Antibody recognition of a TusA family sulfurtransferase

A site made of both helix and strand asks a binder to do several kinds of chemistry at once. Exposed backbone needs hydrogen-bond partners, small nonpolar side chains need covering, and acidic and basic groups must be accommodated side by side. Such is the problem posed by this sulfurtransferase TusA family protein from Thiobacillus sp., approached here with an antibody Fv. All structures and outcomes below reflect how a computational model sees the interface, and none comes from an experiment.

Target sequence: MPFRPAIFLPPILRTKKALTGLAKGDTLAVVSTDPGSLKDMQAFCKQTGNELVASSANQGEFEFLIRKN

Starting Fv: VH: QVQLVQSGAEVKKPGASVKVSCKASGYTYKFVNMHWVRQAPGQGLEWMGTISLYDGKTNYAQKFQGRVSMTRDTSTSTVYMELSSLRYEDTAVYYCARTRNYRDNNTPFYLPSYLGYWGQGTLVTVSS VL: QSVLTQPASVSGSPGQSITISCTGTSSDVGNLNYVSWYQQHPGKAPKLMIYEDSERPSGVSSRFSGSKSGNTASLTISGLQAEDEADYYCFSSIGGGVYVFGGGTKLTVL

Folding the sequences together gives this model.
Amino acid sequence: MPFRPAIFLPPILRTKKALTGLAKGDTLAVVSTDPGSLKDMQAFCKQTGNELVASSANQGEFEFLIRKN
Amino acid sequence: QVQLVQSGAEVKKPGASVKVSCKASGYTYKFVNMHWVRQAPGQGLEWMGTISLYDGKTNYAQKFQGRVSMTRDTSTSTVYMELSSLRYEDTAVYYCARTRNYRDNNTPFYLPSYLGYWGQGTLVTVSS
Amino acid sequence: QSVLTQPASVSGSPGQSITISCTGTSSDVGNLNYVSWYQQHPGKAPKLMIYEDSERPSGVSSRFSGSKSGNTASLTISGLQAEDEADYYCFSSIGGGVYVFGGGTKLTVL
């Protein structure tokens, strides 16, 4: 188990795992209910070299579209 | 649950165009793609393309580039696939399909690009 | 011109296990991207059996399992039953939001 608290939380690890099997240029849609998730996803995409294509918030749900580079 | 209901069977002559609709009912997430897949009689499944329900962006199989056009009408939750310059070999059942639309209490969750919901299929016959 | 190659047919007897292969020809990363598997009975729309190589959607029998090693994905059906007689297709991305089906495999239960 990693010692690095924020960047290796289970929600980020699930997103990282989901991306591993996608082809280059494909997208992953992610849904979160955490208000901090936009910032987390922005940092995740920057750190991993993937593109945050779009985000949307509605009724306490936050949706993200990530392109695998 | 999402249900996909397609328009009825069509008979067309060679050289004509056909436009098949696929209406989604039920709740859907914003960043979802609709796929179109066809199957000629006695043949396998053939992927034709996708359209994004978010921004209308399309990706087409090379074979259909230039002959296929996919569009959406967000106000009616309907997507369309139009195939032009029809040939006899375009006779097939045409399906729309998309990922499952579900709400999961375990967040974050993702909507993978697999075809969990399928329309009933639309037979298009190209005949003289 | 499928980039995913499946055997045209496989057969087995009730109670046996069978495996259907799906082999990619993509040279990109040397490995196949996520694979999903679809079952189709005559006259019906396809049904999702496996996604993300090995994940089983709710409502699909645990007799169906998926695996992937290198450039080959496999669908395994254990405890073969008459109702498993159908066509089976693998499906995967070739990149850039473009997808392809395998050529399909007819499973016969003898």
């Amino acid at each position: 188990m990693p010692f690095r608290p924020a960047i290796f939380l289970p929600p980020i690890l699930r997103t990282k795992k989901a991306l591993t099997g996608l082809a280059k240029g494909d997208t992953l849609a992610v849904v979160s209910t955490d208000p901090g998730s936009l910032k987390d996803m922005q940092a995740f995409c920057k750190q991993t070299g993937n593109e945050l294509v779009a985000s949307s918030a509605n009724q306490g749900e936050f949706e993200f579209l990530i392109r695998k580079n | 649950q999402v249900q996909l209901v397609q328009s009825g069977a069509e008979v067309k002559k060679p050289g004509a165009s056909v436009k098949v609709s696929c209406k989604a009912s039920g709740y859907t997430y914003k960043f979802v793609n609709m796929h179109w897949v066809r199957q000629a009689p006695g043949q396998g499944l053939e992927w034709m393309g996708t359209i994004s329900l978010y921004d209308g962006k399309t990706n087409y199989a090379q074979k259909f580039q230039g002959r296929v056009s996919m569009t959406r009408d967000t106000s009616t939750s309907t997507v369309y696939m139009e195939l032009s310059s029809l040939r006899y070999e375009d006779t097939a059942v045409y399906y729309c399909a998309r990922t499952r639309n579900y709400r999961d209490n375990n967040t974050p969750f993702y909507l993978p690009s697999y075809l969990g919901y399928w329309g009933q299929g639309t037979l298009v016959t190209v005949s003289s | 011109q499928s980039v995913l190659t499946q055997p045209a047919s496989v057969s087995g007897s009730p109670g046996q296990s069978i495996t259907i292969s799906c082999t990619g020809t993509s040279s990109d990363v040397g490995n196949l991207n996520y694979v999903s598997w679809y079952q189709q009975h005559p006259g019906k729309a396809p049904k999702l059996m496996i996604y993300e190589d090995s994940e089983r959607p709710s409502g699909v029998s645990s007799r169906f399992s998926g695996s992937k090693s290198g450039n080959t994905a496999s669908l395994t059906i254990s405890g073969l039953q008459a109702e498993d007689e159908a066509d089976y297709y693998c499906f995967s991305s070739i990149g850039g939001g473009v997808y392809v089906f395998g050529g399909g495999t007819k499973l016969t239960v003898l």

Binder residues are marked HC for the heavy chain or LC for the light chain, and residues with neither mark belong to the target. Numbering runs sequentially along each chain and follows no antibody scheme.

In the starting model, CDR-H3 lies along a target strand, with HC F109 and HC L111 hydrogen-bonded to the backbone of V31 and A29. HC F31 covers A54, S55 and the stretch from E63 to L65. CDR-L1 meets the end of a helix around A18 and G21, while CDR-L3 approaches K24 and D26. Each variant is made from the best design so far and compared with it.

1. LC Y34->I is predicted to bind worse. The tyrosine, in CDR-L1, donates hydrogen bonds to the backbone of K17 and A18, lies against A18, G21 and L22, and pairs its own backbone with that of G21. Isoleucine keeps only a nonpolar contact with G21. Helix ends expose carbonyl groups, and the likely inference is that a short aliphatic side chain can neither reach nor satisfy them. The tyrosine stays.

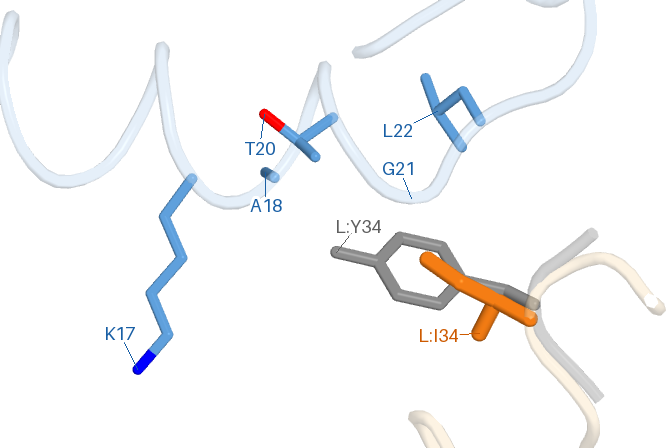
LC Y34->I beside target K17, A18, T20, G21 and L22, with the old side chain in gray, the new one in orange and the target's residues in blue. Throughout, dashed lines are the polar contacts of just the one model drawn; the text counts only contacts that most of the models share.

2. For HC D104->Y, the prediction is essentially unchanged. The aspartate in CDR-H3 has no lasting contact with the target, and the tyrosine merely grazes R14, while HC T107 loses touch with S32. An aromatic ring can stack against arginine, but this one seems too peripheral to profit from it. The change is not kept.

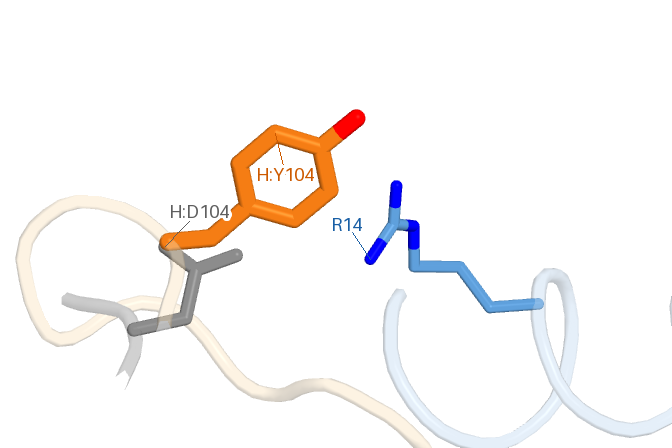
HC D104->Y shown with target R14.

3. The predicted effect of LC G97->F is negative. The backbone of this CDR-L3 glycine hydrogen-bonds to D26, whereas phenylalanine gives up that bond and rests against G25. CDR-H3 also adjusts, gaining contacts with R14, T15 and V31 but losing those of HC T107 with S32 and T33. A large nonpolar ring is probably a poor exchange for a polar bond beside a carboxylate, and the glycine remains.

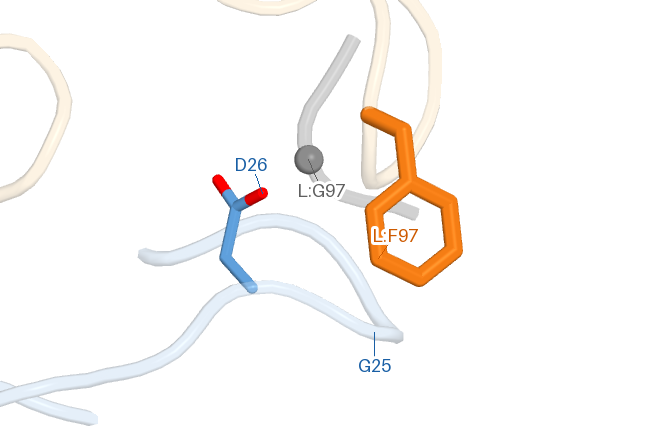
LC G97->F shown with target G25 and D26.

4. LC N33->D also lowers the predicted binding. Both side chains touch A23 from CDR-L1, but the aspartate brings a negative charge close to D26. Next door, LC Y34 loses its hydrogen bond to K17 and its contact with A18. Since asparagine and aspartate are nearly the same shape, charge repulsion is the most plausible cause. The variant is set aside.

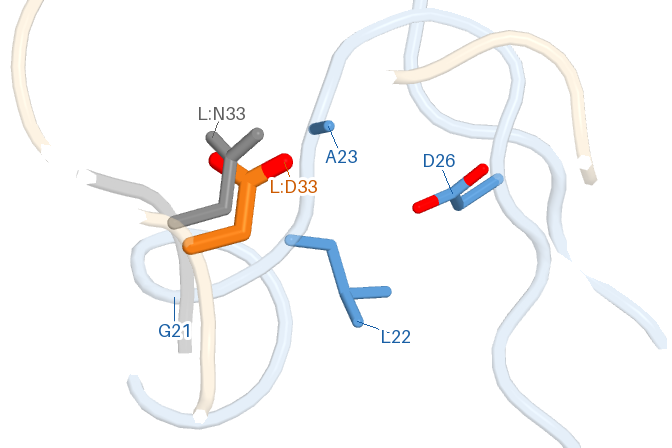
LC N33->D shown with target G21, L22, A23 and D26.

5. With LC S93->D, the design is predicted to bind far worse. The serine hydroxyl in CDR-L3 hydrogen-bonds to D26, but the aspartate finds no stable partner. HC T107 also comes away from S32 and T33, although HC Y54 gains a contact with L65. The size of the penalty suggests a double cost: D26 loses a donor and is offered another carboxylate in its place. The serine is retained.

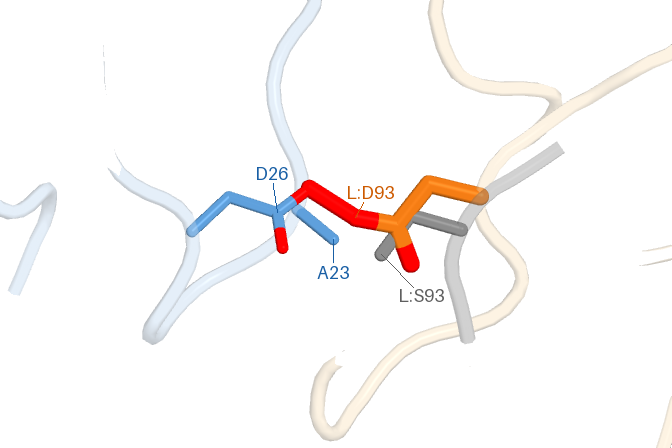
LC S93->D shown with target A23 and D26.

6. LC Y34->D has a negative predicted effect. Aspartate still touches G21 and preserves the backbone pairing with it, but the bonds to K17 and A18 and the cover over A18 and L22 are gone. The backbone pairing alone is evidently insufficient. A short, charged side chain cannot ordinarily donate to carbonyls, so polarity by itself does not replace the tyrosine, which is kept.

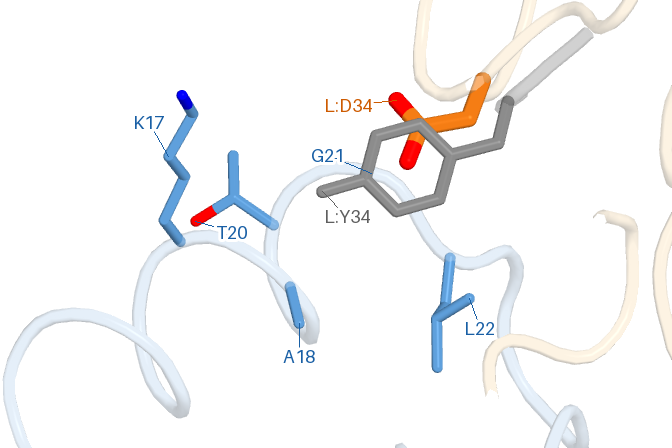
LC Y34->D shown with target K17, A18, T20, G21 and L22.

7. A worse prediction follows LC Y34->L as well. Leucine contacts only G21 and makes none of the tyrosine's hydrogen bonds, and HC T107 loses its hold on S32 and T33. Taken together, the replacements imply that this position needs both the reach of the ring and the hydroxyl at its tip, though they do not separate the two. The starting design remains the best design so far.

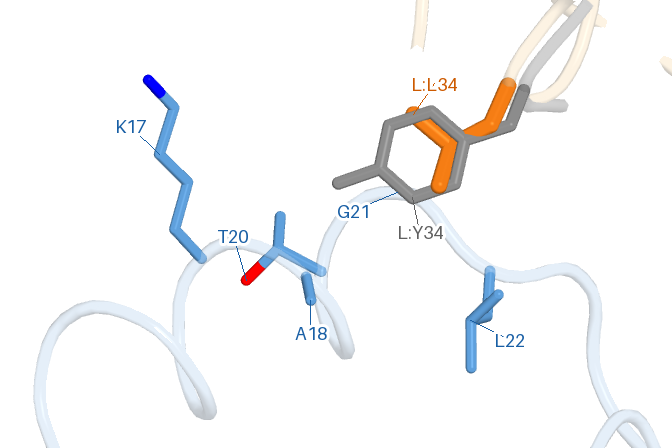
LC Y34->L shown with target K17, A18, T20, G21 and L22.

8. HC P108->L is predicted to bind better. The proline in CDR-H3 sits against P11 and S32, and its backbone accepts a hydrogen bond from R14. Leucine instead pairs its backbone with V31, a role previously held by HC F109. The loop settles differently along the strand: HC N106 replaces HC T107 as the partner of T33, now bonding backbone to backbone, and HC Y102 comes against R14. HC Y29 also reaches E61. Proline is conformationally restricted and lacks a backbone NH, so its removal plausibly eases strand pairing, while the leucine side chain has no evident contact of its own. This becomes the best design so far, and subsequent variants carry the change.

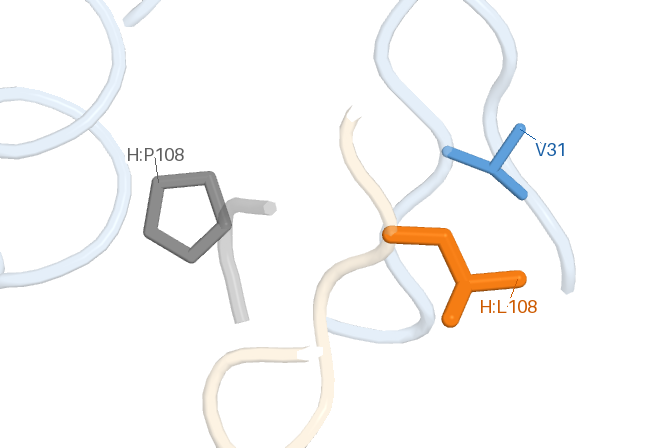
HC P108->L shown with target V31, with the old binder laid onto the new pose.

9. The predicted effect of HC N106->G is negative. The asparagine's backbone bond to T33 disappears, and glycine only brushes V31. HC T107 and HC F109 leave P11, and a salt bridge between LC E55 and K17 is lost, despite some added contact at LC Y34. Glycine could in principle make the same backbone bond, so its flexibility may be what loosens this part of CDR-H3. The asparagine stays.

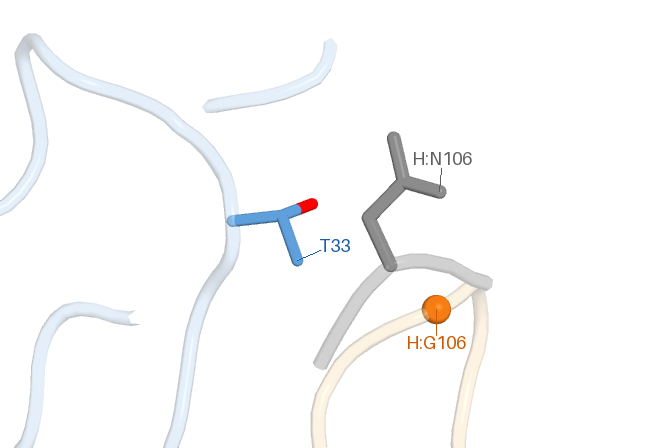
HC N106->G shown with target T33.

10. HC Y110->F makes no clear difference to the prediction. In the rearranged CDR-H3, the tyrosine lies against A29 and pairs with its backbone. Phenylalanine does both and also touches V31. The hydroxyl thus appears dispensable where the ring and main chain do the work. With no advantage shown, the change is not adopted.

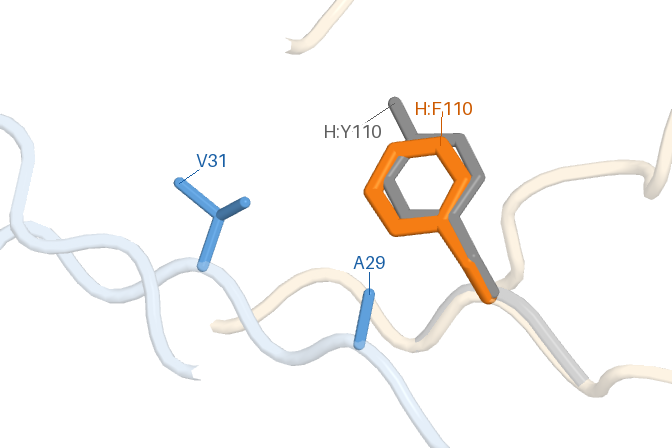
HC Y110->F shown with target A29 and V31.

11. LC Y34->L, now made alongside HC L108, is predicted to bind far worse. In this background the tyrosine bonds to the backbone of K17 and G21 and covers A18 and G21. Leucine touches G21 and L22 but forms neither bond, and new contacts of HC Y54 with L65 and HC L111 with L28 do not compensate. The need for tyrosine seems to survive the rearrangement of CDR-H3, although the contacts do not explain why the penalty is larger. The variant is discarded.

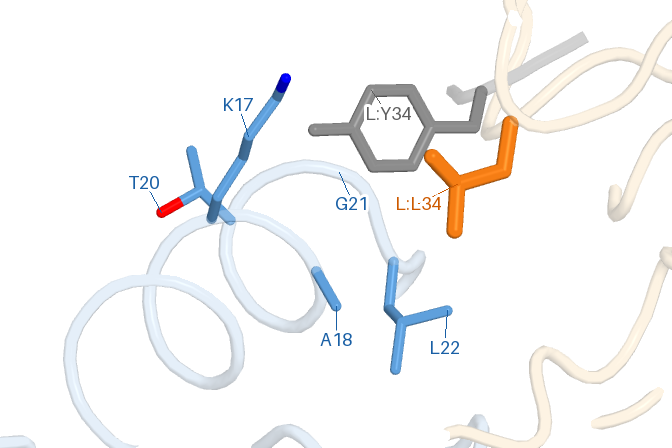
LC Y34->L in the HC L108 background, shown with target K17, A18, T20, G21 and L22.

12. The predicted effect of HC N33->L is neutral. Either residue at this CDR-H1 position makes only glancing contact with T27. HC P112 gains a contact with T27, while HC T107 and HC F109 leave P11 and LC E52 loses a salt bridge to R14. Those losses carry no clear net cost here, a caution against blaming them alone in other variants. The change is left out.

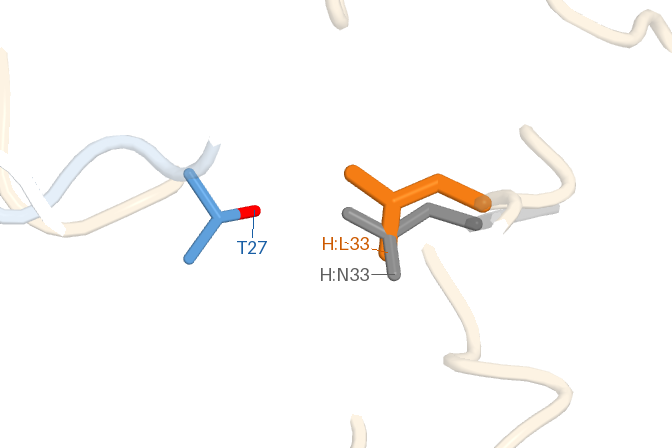
HC N33->L shown with target T27.

13. HC K30->N leaves the predicted binding about where it was. The lysine in CDR-H1 only skims S56 and E63, and asparagine makes no persistent contact. Nearby, HC Y29 loses E61 and HC F31 loses S55, while HC Y54 gains L65. A positive charge near a glutamate apparently counts for little when the two are so loosely engaged. The lysine remains.

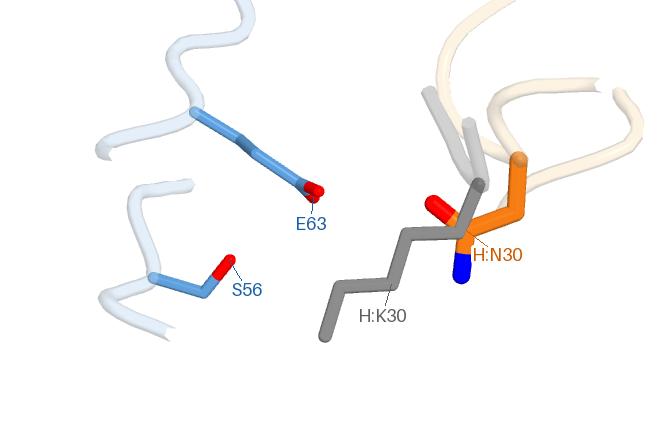
HC K30->N shown with target S56 and E63.

14. HC Y102->K is predicted to bind worse. The tyrosine in CDR-H3 lies against R14, whereas lysine loses that contact and places its charge near K17. R14 changes salt-bridge partner from LC E52 to HC D104, and HC F109 leaves P11. An aromatic ring suits the flat guanidinium group of arginine, and an added cation is probably unwelcome on this basic face of the helix. The tyrosine is retained.

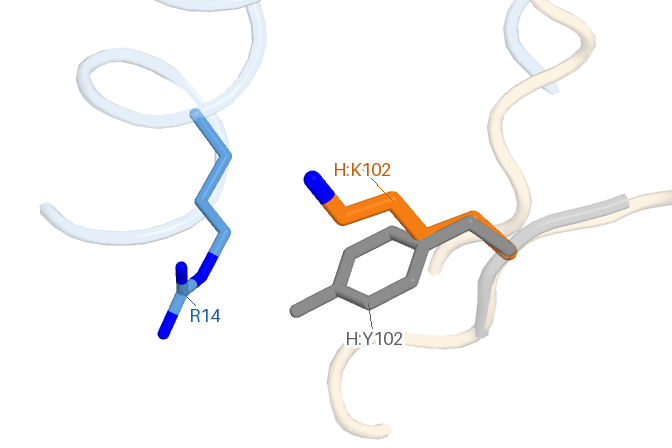
HC Y102->K shown with target R14.

15. For HC L108->M, predicted binding holds level. Methionine preserves the backbone pairing with V31 and adds some side-chain contact with it. This fits the inference that the earlier gain came from releasing the proline's constraint on the main chain, with little dependence on the exact shape of leucine. Leucine continues in the best design so far.

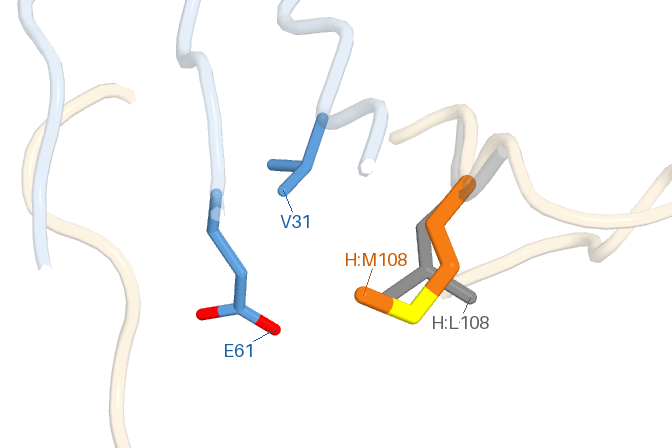
HC L108->M shown with target V31 and E61.

16. HC Y27->N has no appreciable predicted effect. The tyrosine in CDR-H1 is at the fringe of E61, and asparagine has no regular contact with the target. Removing a large ring seems to cost little when it covers almost nothing. The change is not carried forward.

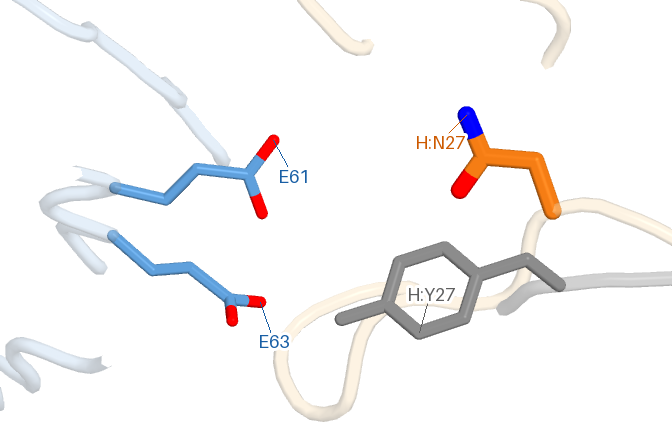
HC Y27->N shown with target E61 and E63.

17. The prediction worsens with HC T107->L. Threonine and leucine both lie against P11 and S32 from CDR-H3. Elsewhere HC F109 loses P11, while HC Y102 gains a hydrogen bond to R14 and HC L108 touches V31. These contacts do not readily explain the result. One possibility is that a small, beta-branched residue better supports the extended backbone here. The threonine stays.

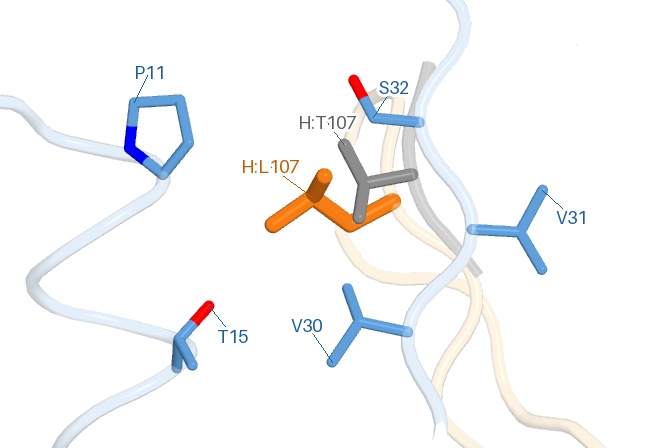
HC T107->L shown with target P11, T15, V30, V31 and S32.

18. The predicted effect of LC G97->N is positive. Asparagine keeps the glycine's backbone bond to D26, rests against that residue, and hydrogen-bonds to both the backbone and the side chain of T27. LC G96 also gains a backbone bond to D26. Set against the phenylalanine variant, this suggests that there is room for a side chain, provided it is compact and can donate and accept hydrogen bonds. The change is kept.

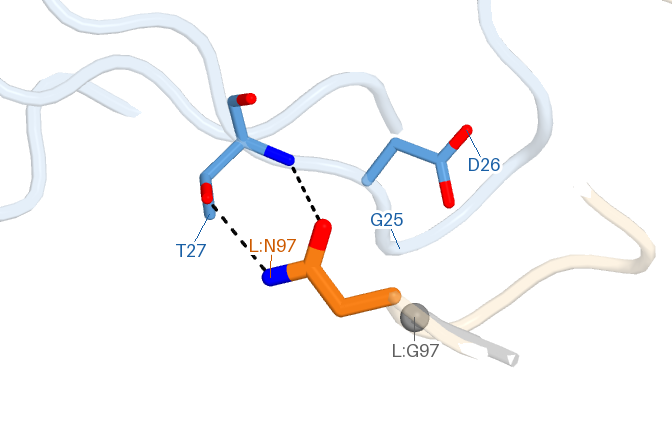
LC G97->N shown with target G25, D26 and T27.

The best design overall combines HC P108->L / LC G97->N. It is predicted to bind better than the starting Fv, and its interface is modelled with confidence.

Final Fv: VH: QVQLVQSGAEVKKPGASVKVSCKASGYTYKFVNMHWVRQAPGQGLEWMGTISLYDGKTNYAQKFQGRVSMTRDTSTSTVYMELSSLRYEDTAVYYCARTRNYRDNNTLFYLPSYLGYWGQGTLVTVSS VL: QSVLTQPASVSGSPGQSITISCTGTSSDVGNLNYVSWYQQHPGKAPKLMIYEDSERPSGVSSRFSGSKSGNTASLTISGLQAEDEADYYCFSSIGGNVYVFGGGTKLTVL

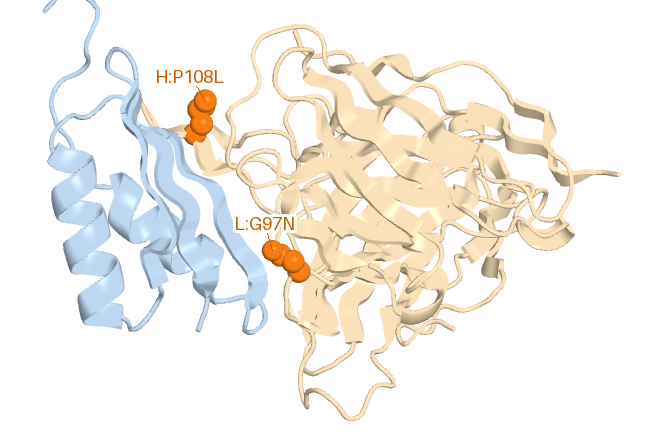
The whole final complex, with the target in pale blue, the binder in pale orange and the side chains that differ from the start as orange spheres.

Against this target, the predictions favor a CDR-H3 that pairs its backbone with the strand, using HC N106, HC L108 and HC Y110 opposite T33, V31 and A29. Leucine or methionine serves at HC 108, and tyrosine or phenylalanine at HC 110, with threonine preferred to leucine at HC 107. Proline at HC 108 and glycine at HC 106 are best avoided.

On the helix, they favor tyrosine at LC 34, where it reaches the backbone of K17, and an aromatic residue such as HC Y102 against R14, rather than a lysine near K17. Around D26 and T27, they favor small, uncharged hydrogen-bonding side chains, namely LC S93 and LC N97, with LC N33 left neutral. Added acids near D26 and a bulky nonpolar ring at LC 97 are disfavored. HC Y29, HC F31 and HC F109 supply further aromatic cover in the final model, and LC E52 and LC E55 pair with R14 and K17, though none of these is tested by a change of its own. The changes tried at the loosely engaged HC 27, 30, 33 and 104 make little predicted difference.